# Side-chain swaps in a nanobody against a Bartonella integrase domain

The target was an integrase DNA-binding domain-containing protein from Bartonella, possibly just one domain of it. The site considered here combined a helical surface with neighboring strands and a loop.

Target sequence: MRAIHRLSAVFVKLYPQDKYCDGAGLWLNVRKDNTRSWFFRYTHHNKRREMGLGSVTRLSLKEARELARYYSDILKEVNDPIVFREQTFLKQ

Starting nanobody (VHH) sequence: QLQLVESGGGLVQAGGSLRLSCTASGSANLMGWFRQGPGKEREFVAVIIPILDYTYYVDSVKGRFTISRDNAKNTLYLQMNSLKSEDTAVYYCAARGGFRDRYNYWGKGTRVTVSS

On the target, the helical part of the site lay between Y70 and L90, while the strands contributed F40, Y42, T43, H44 and M51, and the loop H45. Numbering is sequential along each chain and follows no antibody scheme.

All structures and binding outcomes here were computed, not measured. A script chose the swaps and applied them to the baseline, the best design so far. Swapped residues always belonged to the binder, mostly to its recognition loops, CDR1, CDR2 and CDR3.

## Y54P and R96K

The first design put proline in CDR2 and lysine in CDR3. The starting binder could not be placed reliably on the target, so its contacts were unknown. The model predicted impaired binding. The variant's placement was also uncertain, and neither swap could be blamed alone.

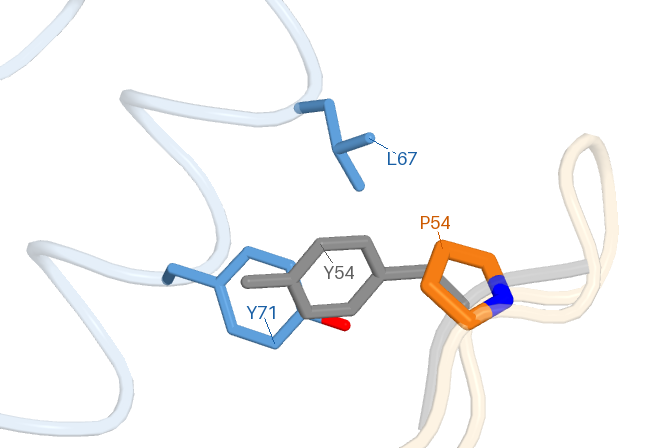
Y54P near target L67 and Y71, with the old binder laid onto the new pose (old side chain gray, new orange, target residues blue). Each close-up shows one of several predicted models, with close polar atoms joined by dashes; the text counts only contacts that most of the models share.

## I51P and G97L

Proline replaced a CDR2 isoleucine and leucine a CDR3 glycine, neither with known partners. By the model's reckoning, this was a weaker binder than the baseline. Both swaps restricted backbone freedom, but no dependable pose linked that to the result.

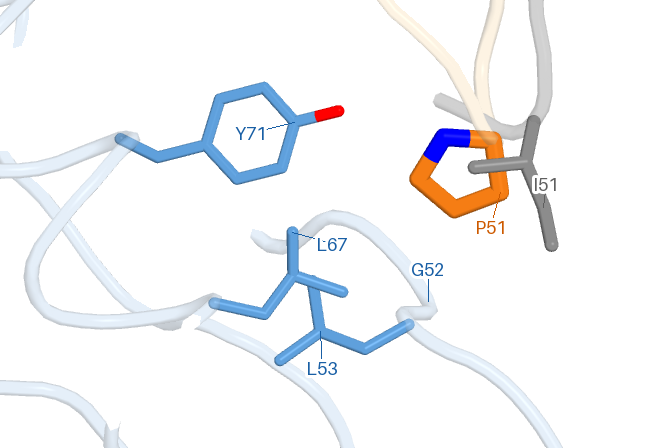
I51P near target G52, L53, L67 and Y71, with the old binder laid onto the new pose.

## N29L and F99G

Again on the unplaced starting binder, this design made a CDR1 position hydrophobic and removed a CDR3 ring. With both in place, the modelled binder plausibly bound worse. No trustworthy contacts emerged to explain why.

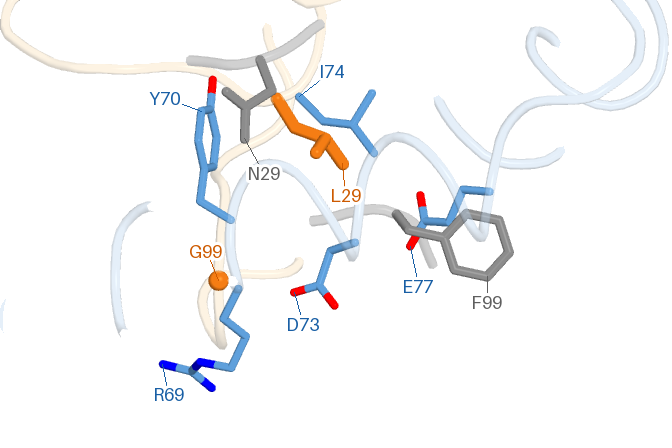
F99G and N29L near target Y70, I74 and E77, with the old binder laid onto the new pose.

## I51P

Here I51, its partners still unknown, became proline with no accompanying swap. In the prediction, this seemed unfavorable to binding. The pose stayed unresolved, though proline may have constrained CDR2 or removed useful hydrophobic bulk.

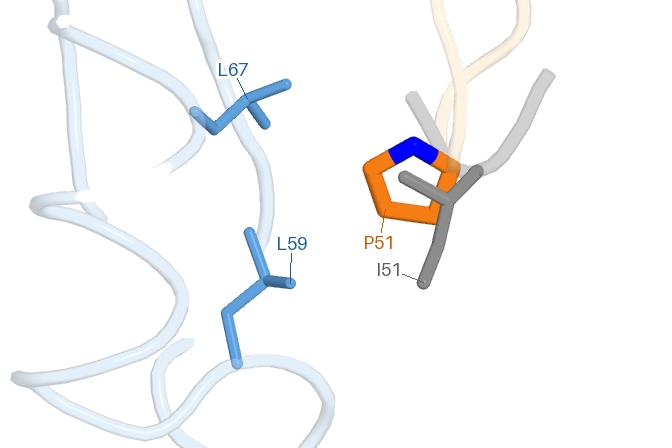
I51P near target L59 and L67, with the old binder laid onto the new pose.

## N29L and R102Y

The CDR1 leucine was paired with tyrosine in place of a CDR3 arginine, both at positions without established contacts. Predicted affinity probably sank below the baseline's. The binder's placement was too uncertain to suggest a cause.

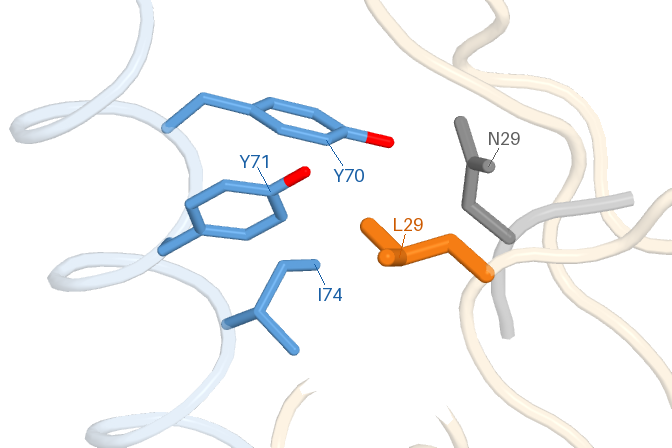
N29L near target Y70, Y71 and I74.

## L52G and F99Y

This design removed a CDR2 side chain and added a hydroxyl to a CDR3 ring, neither with known partners. Introducing the pair lowered the computed affinity. No reliable structure resulted, and the two effects could not be separated.

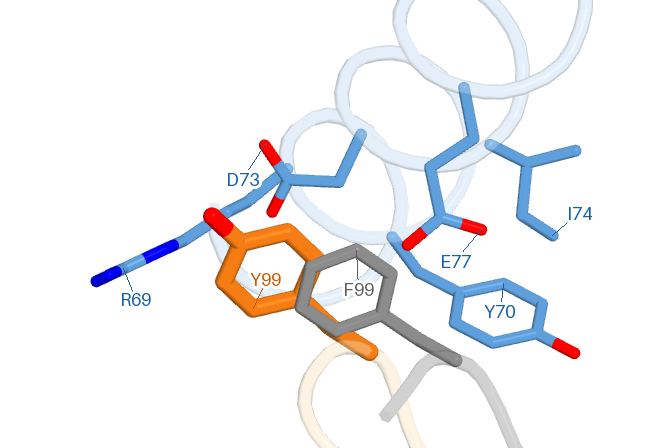
F99Y near target R69, Y70, D73, I74 and E77.

## Y54I, R96Y, R102Q and Y103H

These swaps replaced a CDR2 tyrosine, along with two arginines and a tyrosine in CDR3, all without assigned contacts. The model predicted essentially unaltered binding. Placement remained doubtful, and opposing effects may have cancelled.

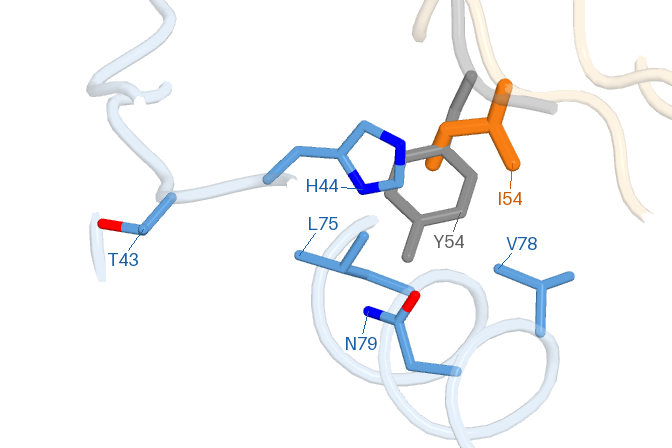
Y54I near target H44, L75, V78 and N79.

## L52I

Binder L52, whose partners were unknown, became an isomer that branches closer to the backbone. The model judged this a weaker binder than the baseline. No firm contacts were available, but the similar hydrophobicity suggested that shape mattered.

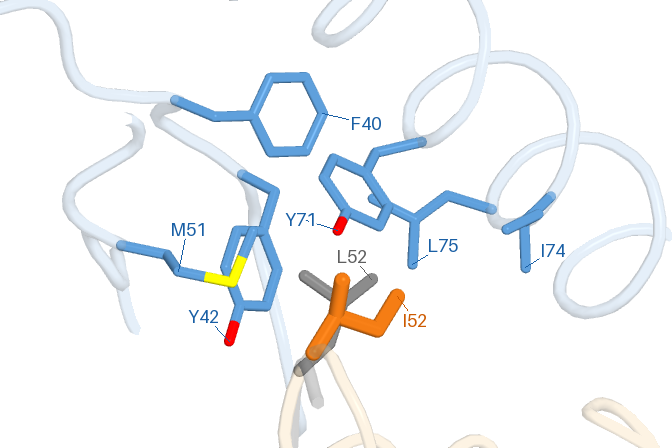
L52I near target F40, Y42, M51, Y71 and L75.

## I51W

A large aromatic side chain replaced I51 of the still unplaced starting binder. With tryptophan present, the modelled binder plausibly bound about the same. It did adopt a credible pose, with W51 against target Y42, M51, Y71 and I74 and a backbone hydrogen bond to Y42. That hydrophobic patch apparently accommodated the ring without net gain, and the starting design remained the baseline.

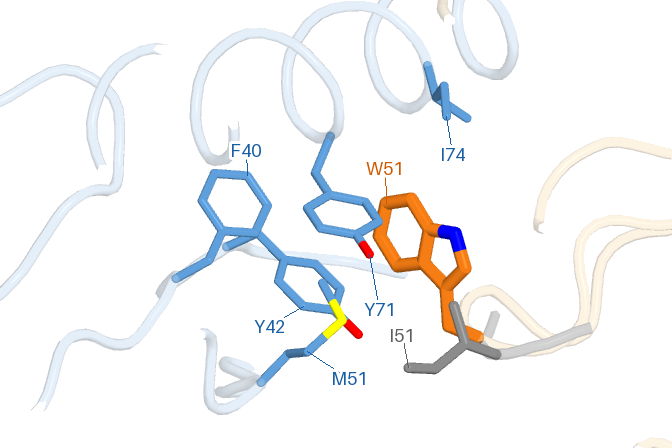
I51W near target Y42, M51, Y71 and I74, with the old binder laid onto the new pose.

## Y56Q

At the end of CDR2, a tyrosine with no established partners became glutamine. The swap seemed favorable to predicted binding, and this design became the baseline. Binder Q56 hydrogen-bonded to target N79 in a well-defined pose. A flexible amide, able to both donate and accept hydrogen bonds, may have suited that asparagine better than a bulky ring.

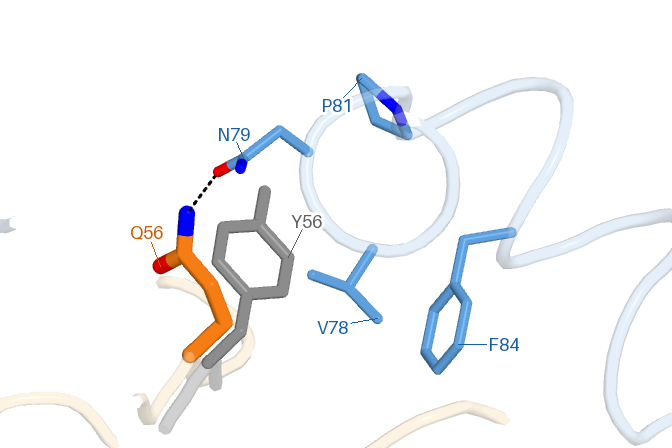
Y56Q near target V78, N79, P81 and F84.

## I51P in the Y56Q baseline

Proline again replaced I51, which now rested against target M51 and Y71. Predicted affinity probably fell far below the baseline's, and the binder could no longer be placed reliably. Since tryptophan had been tolerated earlier, the likely problem was lost hydrophobic contact or a distorted loop, rather than a strict need for isoleucine.

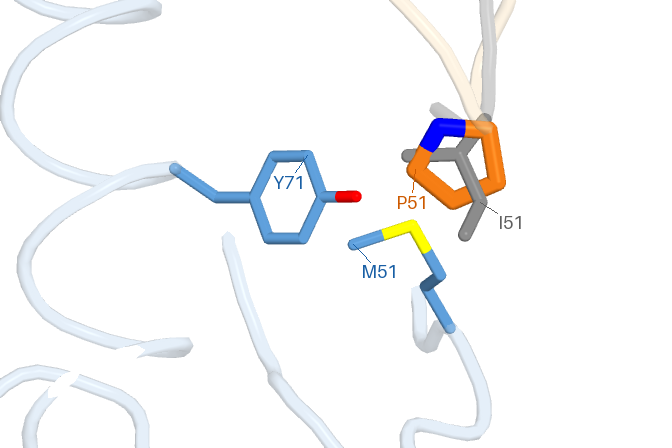
I51P near target M51 and Y71.

## D53H

Histidine replaced a CDR2 aspartate that only grazed target H44 and R49. Introducing it kept the computed affinity about level, and it was not retained. Binder H53 made a backbone hydrogen bond to target H44, but the side chain was perhaps too peripheral to matter much.

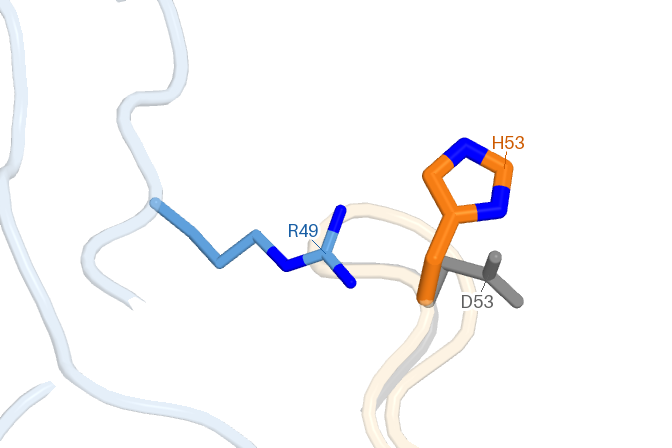
D53H near target R49.

## L52G

Glycine replaced L52, which nestled among target F40, Y42, M51, Y71 and L75 and made a backbone hydrogen bond to Y42. The model predicted severely impaired binding, and no convincing pose remained. Glycine presumably emptied a hydrophobic pocket between strands and helix while loosening the loop. Together with L52I, this suggested that both leucine's bulk and its shape counted.

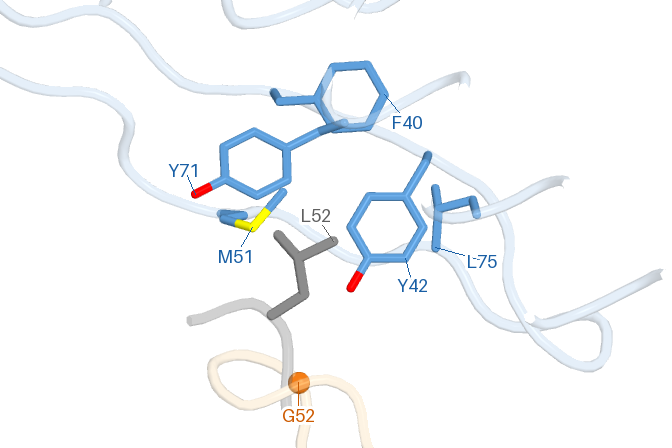
L52G near target F40, Y42, M51, Y71 and L75.

## N29L, P50V, D53H and Y103F

This design altered all three loops. Binder N29 had leaned on and hydrogen-bonded to target Y70, and D53 had brushed target H44 and R49, while P50 and Y103 had no lasting contacts. By the model's reckoning, the variant was a stronger binder, and all four swaps joined Y56Q in the baseline.

Binder L29 now lay against target Y70 and I74, and F103 met target F84. V50 had no steady partner, and H53 only skimmed target H44. The pose also shifted: binder I49 reached target V78 and binder T55 gained a hydrogen bond to H44, while binder L30 and A94 left target F89 and binder F99 left target E66.

Better hydrophobic matching on the helical surface may have helped, but no single swap could take the credit. N29L had also appeared in two poorer designs, so any benefit from it may have depended on context.

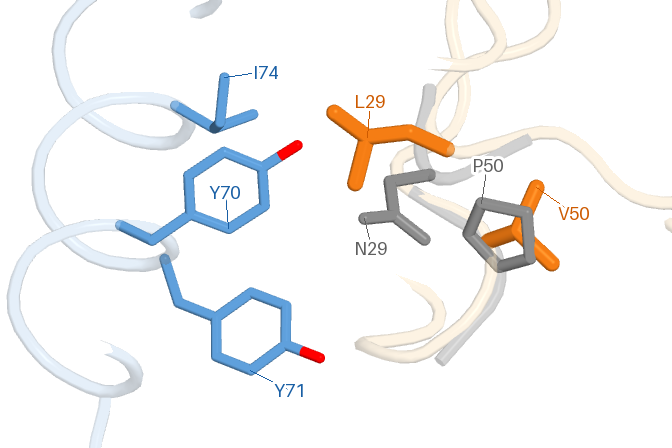
N29L and P50V with target Y70, Y71 and I74.

## I51L and L52Y

These swaps reshaped I51, which touched target M51 and Y71, and enlarged L52, which filled the pocket around target Y42. With both in place, the modelled binder plausibly bound far worse, and its placement became uncertain. Tyrosine may have been too large or polar for the pocket, although I51L could have contributed.

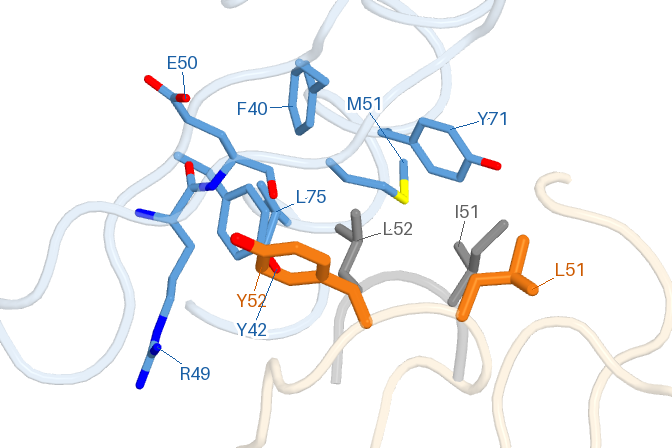
L52Y and I51L near target F40, Y42, M51, Y71 and L75, with the variant laid onto the earlier design's pose.

## Y54E

Glutamate replaced a tyrosine that spanned target Y42, H44, L75, V78 and N79 and hydrogen-bonded to N79. The swap seemed strongly unfavorable to predicted binding, leaving no reliable pose. A smaller, charged side chain probably could not cover the same surface and would have been costly to bury beside leucine and valine.

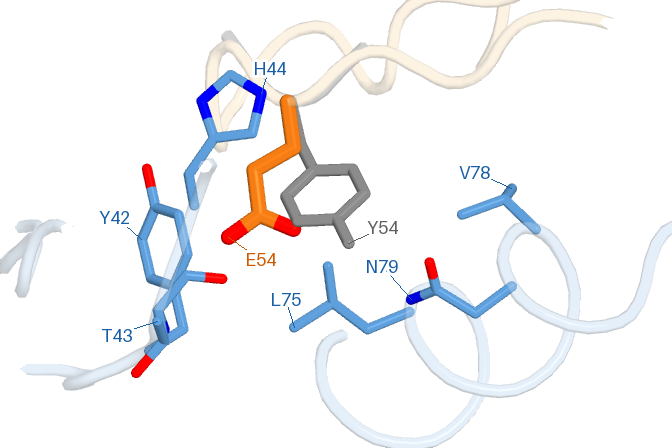
Y54E near target Y42, H44, L75, V78 and N79, with the variant laid onto the earlier design's pose.

## T55S

This swap removed a methyl group from T55, which held target H44 through backbone and side-chain hydrogen bonding. Predicted affinity probably stayed level, and the baseline kept threonine. S55 preserved that bonding, suggesting that the methyl was dispensable. Elsewhere, binder H53 gained a backbone hydrogen bond to target H44, and binder L30 lost contact with target I74.

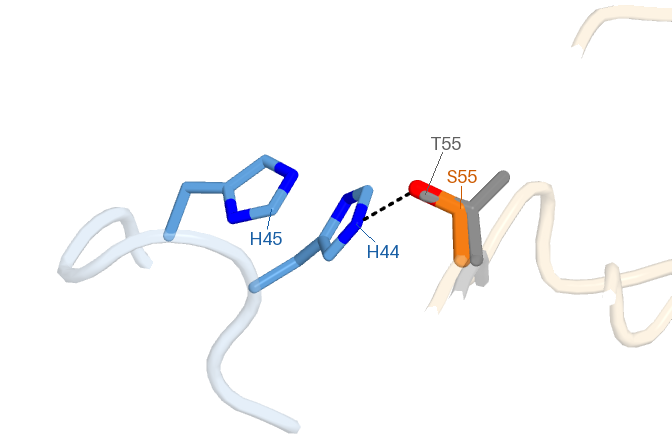
T55S near target H44 and H45.

## V47I, H53S, T55H and F103L

Before these swaps, framework residue V47 touched target V78 and F84, and binder F103 also met F84. Binder H53 grazed target H44, while T55 hydrogen-bonded to it. Introducing all four sharply lowered the computed affinity, and the pose became unreliable. Loss of the hydroxyl at binder position 55 or a poorer fit around target F84 could have been responsible, but neither was isolated.

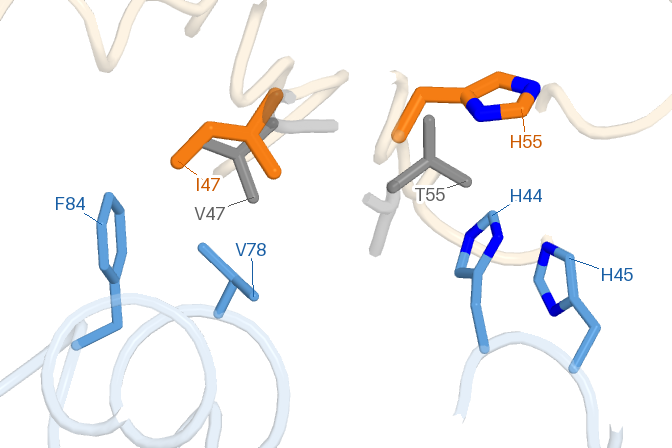
V47I and T55H near target H44, H45, V78 and F84.

## G97L and F99G

In CDR3, leucine replaced G97, which had no persistent partner, and glycine replaced F99, which rested on target Y70. The model predicted improved binding, and both swaps were kept. L97 still made no steady contact, while G99 formed a backbone hydrogen bond to target Y70. Relocating a glycine may have let the loop's backbone approach the helix. Each swap had appeared earlier in a poorer design, with a different companion and baseline, so neither could be credited alone.

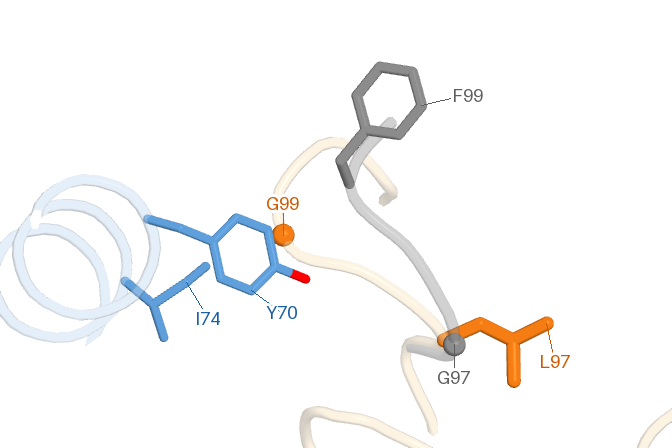
F99G and G97L with target Y70 and I74.

## The resulting design

The best design carried N29L, P50V, D53H, Y56Q, G97L, F99G and Y103F. It was predicted to bind far better than the start, with moderate confidence in its interface.

Final sequence: QLQLVESGGGLVQAGGSLRLSCTASGSALLMGWFRQGPGKEREFVAVIIVILHYTQYVDSVKGRFTISRDNAKNTLYLQMNSLKSEDTAVYYCAARLGGRDRFNYWGKGTRVTVSS

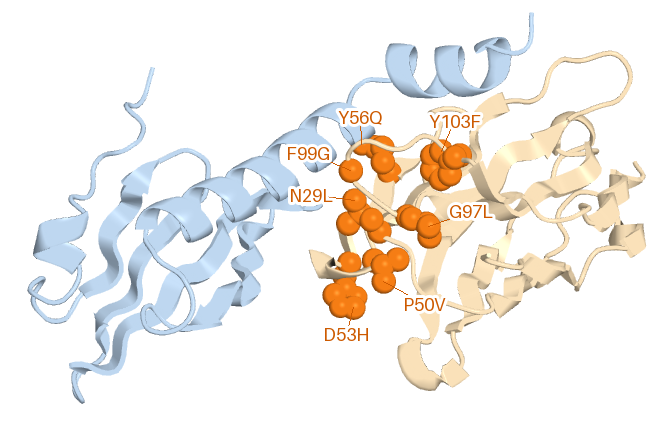
The whole final complex, with the target pale blue, the binder pale orange and side chains that differ from the start as orange spheres.

## What this target wants from a binder

The predictions favored a hydrophobic CDR2 core between the target's strands and helix. That meant leucine at binder position 52, a sizeable nonpolar side chain at 51 against target M51 and Y71, and tyrosine at 54 reaching from target Y42 to N79. Beside this core, they favored neutral hydrogen-bonding groups: threonine or serine at binder position 55 for target H44, and glutamine at 56 for target N79. Y56Q was the only improvement isolated as a single swap.

With support only from combined swaps, they also favored binder L29 against target Y70 and I74, binder F103 against target F84 and Q87, and binder G99, paired with L97, beside target Y70. In the final model, binder F34, E41, F44, V47, I49 and R102 covered more of the helical surface, and binder R96 formed a salt bridge with target E77, though none was tested alone.

The predictions argued against proline at binder position 51, glycine or isoleucine at 52, and glutamate at 54. Less directly, they warned against a bulky ring at 52 and against disturbing the contacts with target H44 and F84 together.